The target surface covered by this nanobody is a patch of loops where acidic side chains lie beside small, nonpolar ones. It belongs to a pentapeptide repeat-containing protein from Nocardia, possibly a single domain of it. All structures here are computed, and every effect on binding comes from calculation rather than experiment.

Target sequence: FLETPSFVLAEFDGNVDFSGATFDWVSFQHARFSGAVDFTGVKFGVVTDFSETRFSGPVDFGRARFSGTVNFQRASITAVADFTDTQFQGAIDLRGSEFANPIGFPPGDAGR

Starting nanobody: EVQLVESGGGLVQAGGSLRLSCVASGITVSGAKMAWYRQPPGNERDWVATISSRGIRYADSVKGRFTVSRDNAKNTLYLQMNSLEPEDTATYYCWDFWNNIWGQGTLVTVSS

Folding the sequences together gives this model.
Amino acid sequence: FLETPSFVLAEFDGNVDFSGATFDWVSFQHARFSGAVDFTGVKFGVVTDFSETRFSGPVDFGRARFSGTVNFQRASITAVADFTDTQFQGAIDLRGSEFANPIGFPPGDAGR
Amino acid sequence: EVQLVESGGGLVQAGGSLRLSCVASGITVSGAKMAWYRQPPGNERDWVATISSRGIRYADSVKGRFTVSRDNAKNTLYLQMNSLEPEDTATYYCWDFWNNIWGQGTLVTVSS
Repeated sequence: FLETPSFVLAEFDGNVDFSGATFDWVSFQHARFSGAVDFTGVKFGVVTDFSETRFSGPVDFGRARFSGTVNFQRASITAVADFTDTQFQGAIDLRGSEFANPIGFPPGDAGR
Repeated sequence: EVQLVESGGGLVQAGGSLRLSCVASGITVSGAKMAWYRQPPGNERDWVATISSRGIRYADSVKGRFTVSRDNAKNTLYLQMNSLEPEDTATYYCWDFWNNIWGQGTLVTVSS
């Protein structure tokens, strides 16, 4: 769709650094990340779609802010996933997701 | 390639102190995003602390007792553990985020 960035089915073979970025509406549906992904301090806006996204390396969502909804349906993170100080202001969909090694994940523990 | 080697574990009485070392090769510790984890006997791996350019964060269970530091000249990450308790008994691992590399671990046993 021309109005929003789309990484649907994208394949990222190396490390990816999105730290500090801002997305109003973004989709990573079916994307595959083979290396480490840094989402530290990212501002995610109205809708963020990680459905069926596969992260084979570690993912850092530290201090990221999700202002709207985030979809992690059937998402997979097989290495460390860091959610330290991540803010979720909208709904989170985790149905079918698999996070092997989460840190500070807020849905089951709102602690910091 | 990248290698991390932990050392400094051993048997210590409750209330005692130990300093763990993680010597790195193949990466430069000063710019790395690194963490300490521990695996208590028969349990899953728990996060202890993370150091990055953004500072240092600690798990609530170790705040005030454990301190992470770096020695850039020796390319070494340290974990200073004070006021040790039997619940701190675990194999301690250091970890590098960008390369997703773990050390082999060093065993800490805290007796009462």

Numbering runs sequentially along each chain, without an antibody numbering scheme. In the starting model, binder K33 in CDR1 forms salt bridges with target D38 and D60, while the CDR2 arginines R54 and R57 lie near target R63. CDR3 residues W95, F97, W98 and N100 cover a stretch including target A36 and P58, and framework residues Y37, W47 and W102 rest on the patch formed by target V80 and I103. Each trial modifies the parent sequence, meaning the best design so far, and is compared with it. Substitutions are always in the binder.

Will the target be bound less tightly after R to Q at position 54 and W to T at position 98?

Result: Yes, less tightly, the model predicts, so the parent sequence stays. In CDR2, Q54 replaces a like-charge pairing with a hydrogen bond to target R63, though it loses target T40. In CDR3, W98 had a backbone hydrogen bond to target N15 and lay across N15, D17, A36 and D38, whereas the small T98 only grazes N15 and A36. The lost coverage plausibly outweighs the charge relief, but the two effects are not separated.

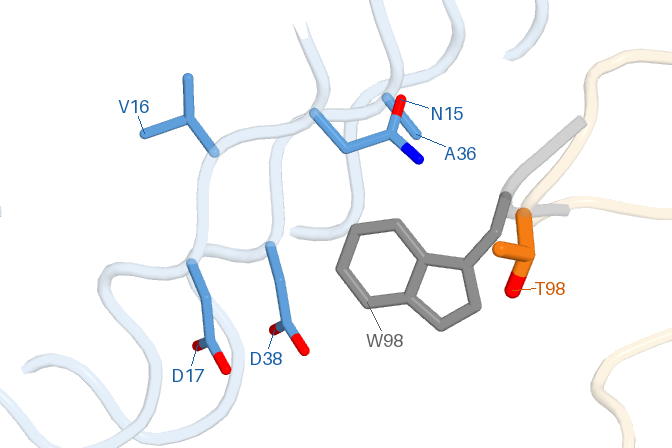
W to T at position 98 near target N15, D17, A36 and D38, with the old side chain gray, the new one orange and target residues blue. In every panel, a dashed line is a polar contact in that particular model; a bond that most other predictions lack is treated as absent in the text.

Briefly: what do F to I at position 97 and N to M at position 100 do to binding?

Result: They greatly impair predicted binding and are dropped. In the parent sequence, the F97 ring lies against target A36, P58, V59 and D60, and N100 also touches P58. Both CDR3 substitutions thus disturb the area around one proline. The variant cannot be placed reliably on the target, so its new contacts are unknown.

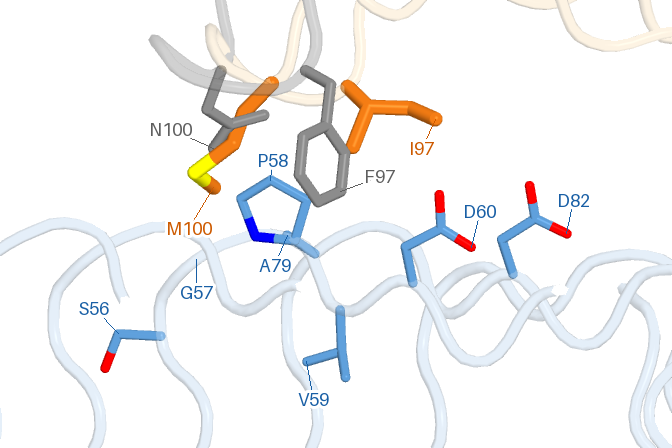
F to I at position 97 and N to M at position 100, near target P58, V59, D60 and A79.

Do R to Y at position 54 and F to I at position 97 favour or disfavour binding?

Result: They strongly disfavour it in the prediction, and neither is kept. Tyrosine removes a positive charge near target R63, while isoleucine again replaces the flat ring beside target P58. No dependable binding arrangement emerges. The substitution shared with the previous trial casts suspicion on position 97, without isolating it.

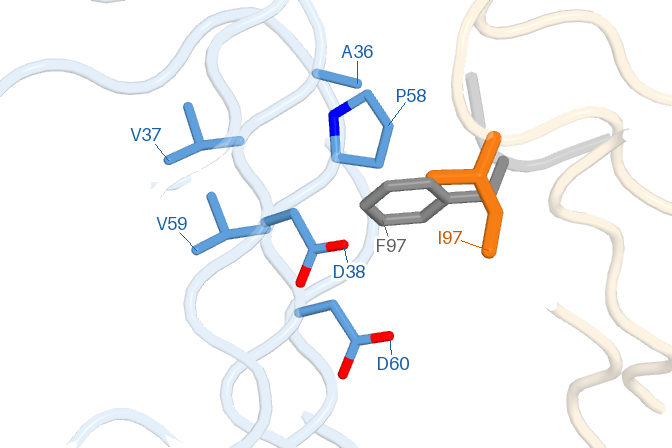
F to I at position 97, beside target A36, P58, V59 and D60.

Should T to S at position 28 go into the affinity-maturation round?

Result: It is optional, since predicted binding seems unaffected, and the parent sequence keeps T28. Neither residue at this CDR1 position touches the target consistently, so removing a methyl group probably matters little. Binder W47 picks up a contact with target T84, with no evident benefit.

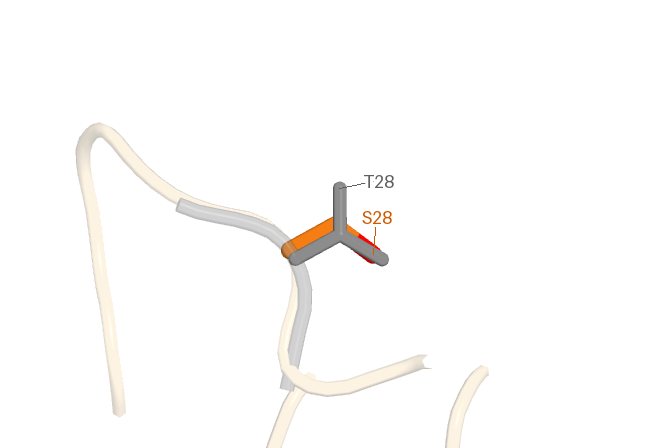
T to S at position 28, with no target residue close enough to draw.

Can you tell whether R to L at position 54 and W to F at position 98 damage the interface?

Result: Yes, binding is predicted to suffer, and the pair is set aside. L54 stays against target T40 and makes a backbone hydrogen bond to R63, which binder R57 now touches too. F98 preserves the backbone bond to target N15 and the contacts with A36 and D38, but no longer reaches D17. The smaller ring may cover this surface less well, although the leucine could also be responsible.

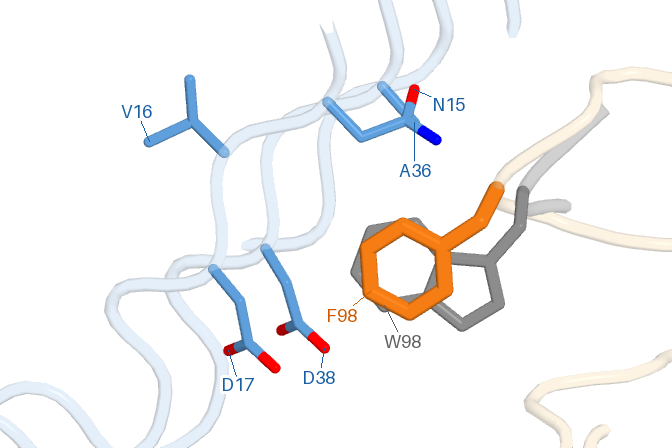
W to F at position 98, near target N15, D17, A36 and D38.

True or false: combining R to Y at position 54 with F to Q at position 97 strengthens binding?

Result: False; modelled binding gets much weaker, and the parent sequence stands. The model finds no convincing fit from which to read new contacts. Glutamine puts a flexible, polar group where a ring lay against target A36, P58 and V59, probably a poor match, though the accompanying tyrosine clouds the attribution.

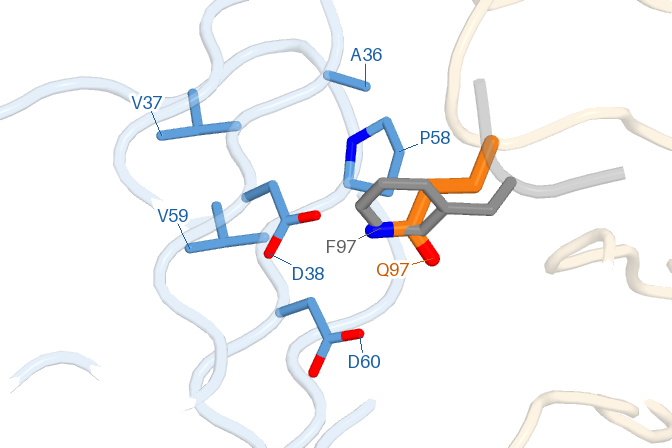
F to Q at position 97, beside target A36, P58, V59 and D60.

Will the target be bound less tightly after F to L at position 97 alone?

Result: Yes, far less tightly by prediction, so F97 remains. Even this conservative substitution leaves the complex without a reliable structure. Leucine is hydrophobic but lacks the broad face that phenylalanine presents to target P58 and its neighbours. Together with the isoleucine and glutamine variants, this suggests that the site needs the ring's size and shape.

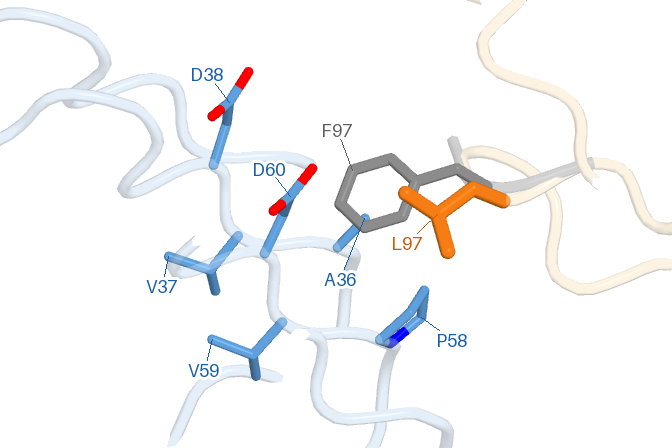
F to L at position 97, beside target A36, P58, V59 and D60.

Briefly: how do S to E at position 53 and W to A at position 98 affect binding?

Result: They severely impair computed binding and are discarded. S53 in CDR2 had no persistent target contact, and glutamate adds negative charge to a binder facing several aspartates. Alanine removes the large ring spanning target N15, D17, A36 and D38. Either could contribute, and the variant's placement is too uncertain to say more.

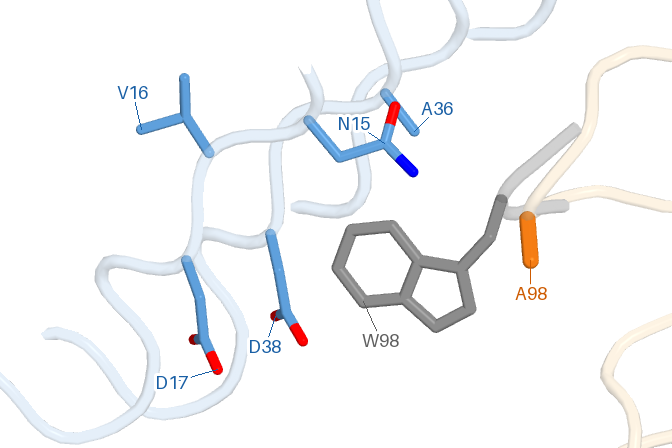
W to A at position 98, near target N15, D17, A36 and D38.

Does M to L at position 34 favour or disfavour binding?

Result: It favours predicted binding, and L34 enters the parent sequence. Neither side chain at this CDR1 position makes lasting contact with the target. Elsewhere, binder R54 gains a hydrogen bond to target S19, and W47 meets target T84, a contact that brought no evident gain with S28. The effect is presumably indirect, perhaps through internal packing that adjusts the loops.

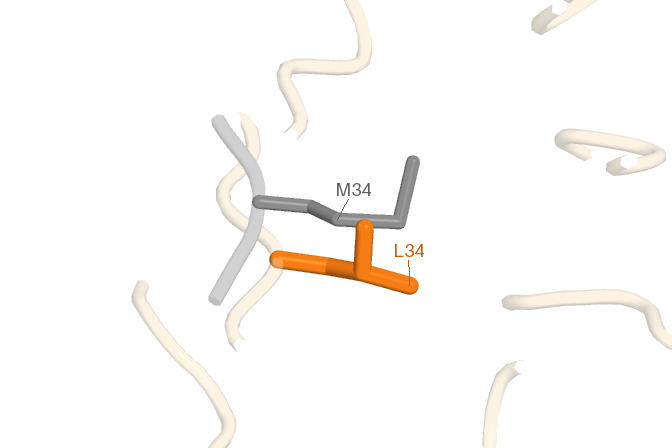
M to L at position 34, with no target residue near enough to show.

Should T to V at position 50 go into the affinity-maturation round?

Result: Not on this parent sequence, where it seems to undermine predicted binding badly. Valine has nearly the shape of threonine, with a methyl in place of the hydroxyl. Neither residue at this CDR2 position holds a steady contact with the target here, so the contacts do not explain the large loss.

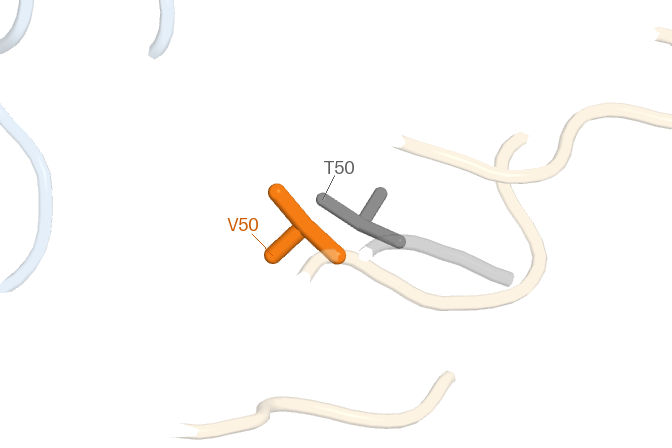
T to V at position 50, with no target residue within drawing range.

Can you tell whether T to V at position 50 together with R to Y at position 54 damages the interface?

Result: Yes, modelled binding suffers heavily, and neither is adopted. V50 still makes no regular target contact. Y54 lies against target S19, T40 and R63, but lacks the hydrogen bond that R54 made to S19. Because valine alone already causes a large drop, this trial says little against tyrosine, beyond its failure to compensate.

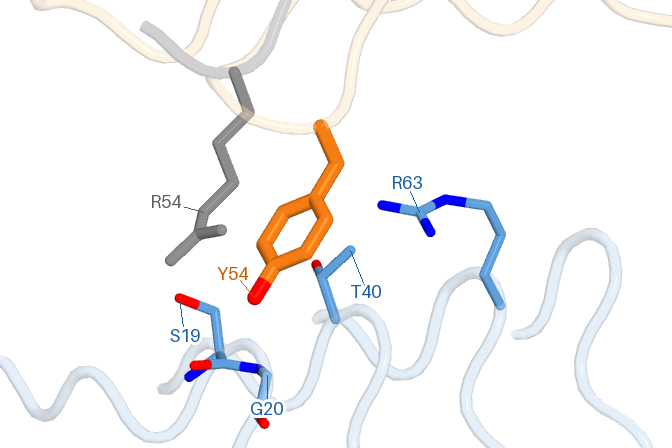
R to Y at position 54, near target S19, T40 and R63.

True or false: combining R to Q at position 54 with R to K at position 57 strengthens binding?

Result: False; binding is expected to weaken, and both arginines stay. Q54 trades the hydrogen bond to target S19 for one to R63. R57, despite its nearness to target R63, formed a salt bridge with D82, while the shorter K57 makes no stable contact. Binder F97 also loses target V59. Keeping the positive charge apparently does not preserve the bridge, whose loss may explain part of the decline.

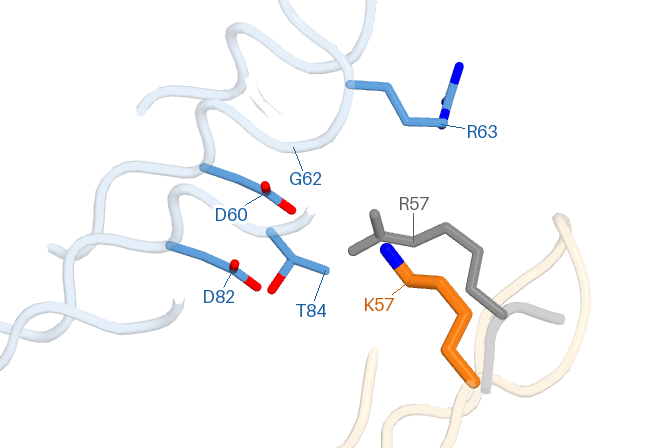
R to K at position 57, near target D60, R63, D82 and T84.

Will the target be bound less tightly after W to H at position 98 and N to I at position 100?

Result: Yes, much less tightly in the model, so the parent sequence is unchanged. Histidine offers a smaller, more polar ring where W98 covered target N15, V16, D17, A36 and D38. Isoleucine replaces the amide beside target P58 with a branched hydrocarbon. With no trustworthy structure for the variant, neither can be singled out.

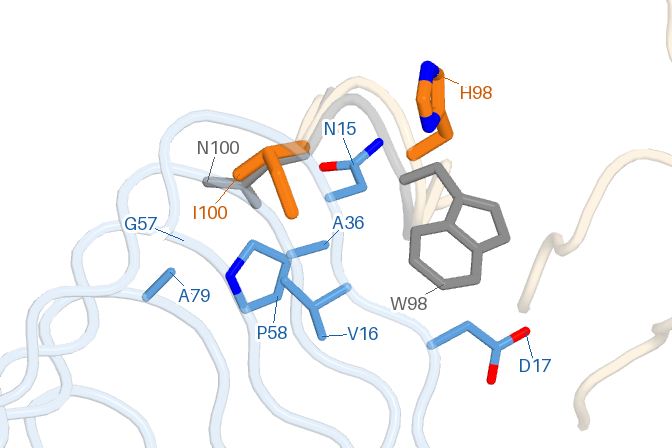
W to H at position 98 and N to I at position 100, with the variant laid onto the parent's pose near target N15, D17, A36 and P58.

Briefly: what happens to binding with R to Q at position 57 and W to S at position 95?

Result: Predicted binding is sharply impaired, and the pair is rejected. Glutamine cannot form the salt bridge that R57 made with target D82, and serine puts a small polar group where W95 touched target P58 and V80. The model settles on no clear arrangement, leaving each substitution's share unknown.

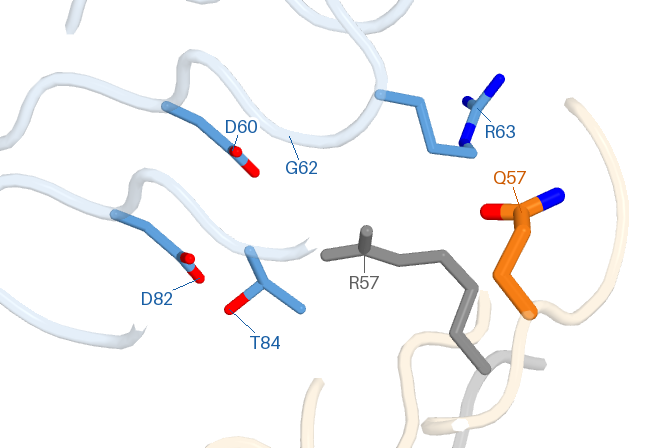
R to Q at position 57, near target D60, R63, D82 and T84.

Do K to N at position 33 and W to Y at position 98 favour or disfavour binding?

Result: They are predicted to disfavour it strongly and are not carried forward. Neutral asparagine cannot reproduce the salt bridges from K33 to target D38 and D60, while tyrosine shrinks the neighbouring ring. No credible complex is obtained. Since the variant carrying F98 still docked, the lost charge is a reasonable suspect, though it is not tested alone.

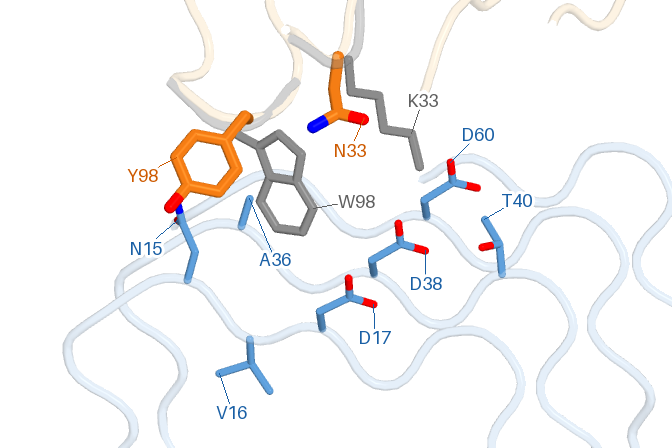
K to N at position 33 and W to Y at position 98, with the variant laid onto the parent's pose near target N15, D17, D38 and D60.

Should R to Y at position 54 and W to V at position 95 go into the affinity-maturation round?

Result: Yes; they seem to boost predicted binding, and both join the parent sequence. The nanobody shifts on the target. Y54 rests against target R63 and hydrogen-bonds to it, replacing the arginine's link to S19. V95 gives up the tryptophan's contacts with target P58 and V80.

With the shift, binder K33 exchanges its salt bridge to target D38 for one to D82, and binder Y37 touches target N101 and hydrogen-bonds to its backbone. Binder R57 escapes the like charge of target R63, while W47 leaves target T84. Less bulk at position 95 may permit this new seating, but the earlier variants with Y54 or S95 fared poorly, so the credit belongs to this combination.

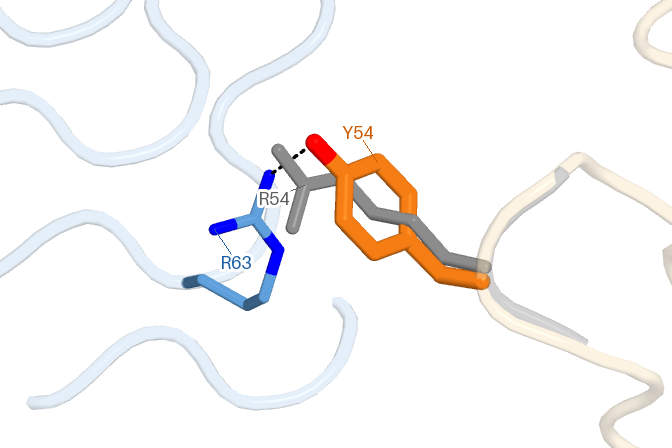
R to Y at position 54 beside target R63, with the earlier binder laid onto the variant's pose.

Can you tell whether T to V at position 50 and S to R at position 53 damage the interface?

Result: No, they are predicted to benefit binding greatly, and both are kept. T50 only brushed target I103 in the shifted parent, whereas V50 sits against it, pairing two nonpolar side chains. R53, like the serine before it, has no consistent target contact. Binder K33 now also presses against target D82, and F97 reaches target A81.

The same valine was costly earlier, when it had no target partner, so the shift may have given it a useful role. Arginine might add long-range attraction to the acidic surface. This trial does not separate the two.

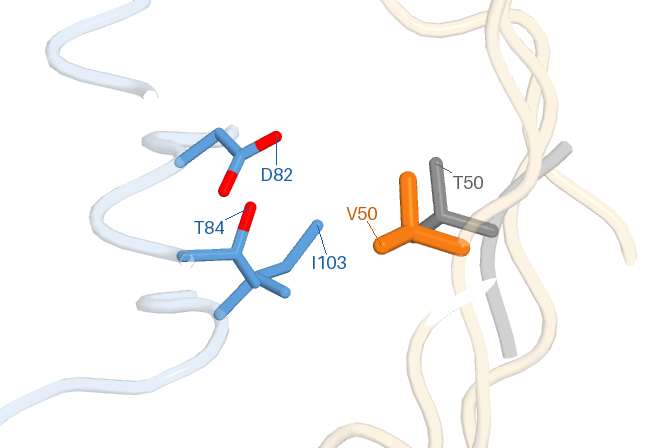
T to V at position 50, near target D82, T84 and I103.

That variant is the best design overall, with a confidently modelled interface and far better predicted binding than the start. It carries M to L at position 34, T to V at position 50, S to R at position 53, R to Y at position 54 and W to V at position 95.

Final nanobody: EVQLVESGGGLVQAGGSLRLSCVASGITVSGAKLAWYRQPPGNERDWVAVISRYGIRYADSVKGRFTVSRDNAKNTLYLQMNSLEPEDTATYYCVDFWNNIWGQGTLVTVSS

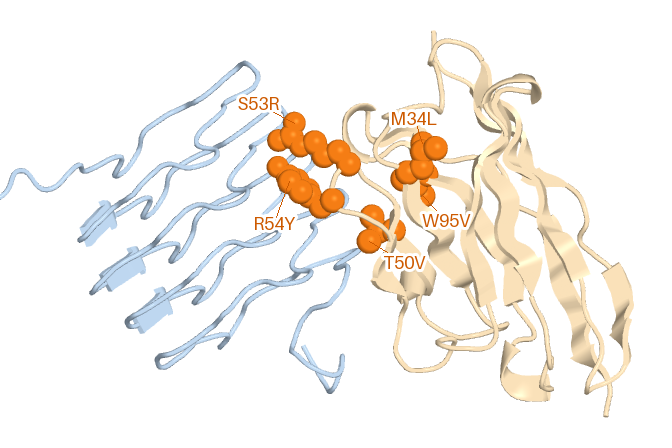
The whole final complex, with the target pale blue, the binder pale orange and the side chains that differ from the start as orange spheres.

What, then, does this target want? The predictions most clearly favour phenylalanine at binder position 97, which finally spans target P58 to D60, V80 to D82, and I103. They also favour tryptophan at 98 over target A36 to D38, and positive side chains facing the aspartates: K33 for D60 and D82, and R57 for D85. These last three binder positions were only altered in pairs, so the evidence is less direct.

Around target V80 and N101 to G104, the final model relies on binder Y37, W47 and W102, with a hydrogen bond from R45 to N101, although none of these was varied. Binder N100 rests on target P58 and A79. The predictions further favour leucine at 34, a tyrosine at 54 bonding to target R63 in combination with valine at 95, and, on that shifted background, valine at 50 against target I103 together with arginine at 53.

They argue against replacing the ring at 97, shrinking 98 or removing the charges at 33 and 57. They also warn against assuming that a substitution behaves alike in every setting, since V50 and Y54 each appear in both poorer and better designs.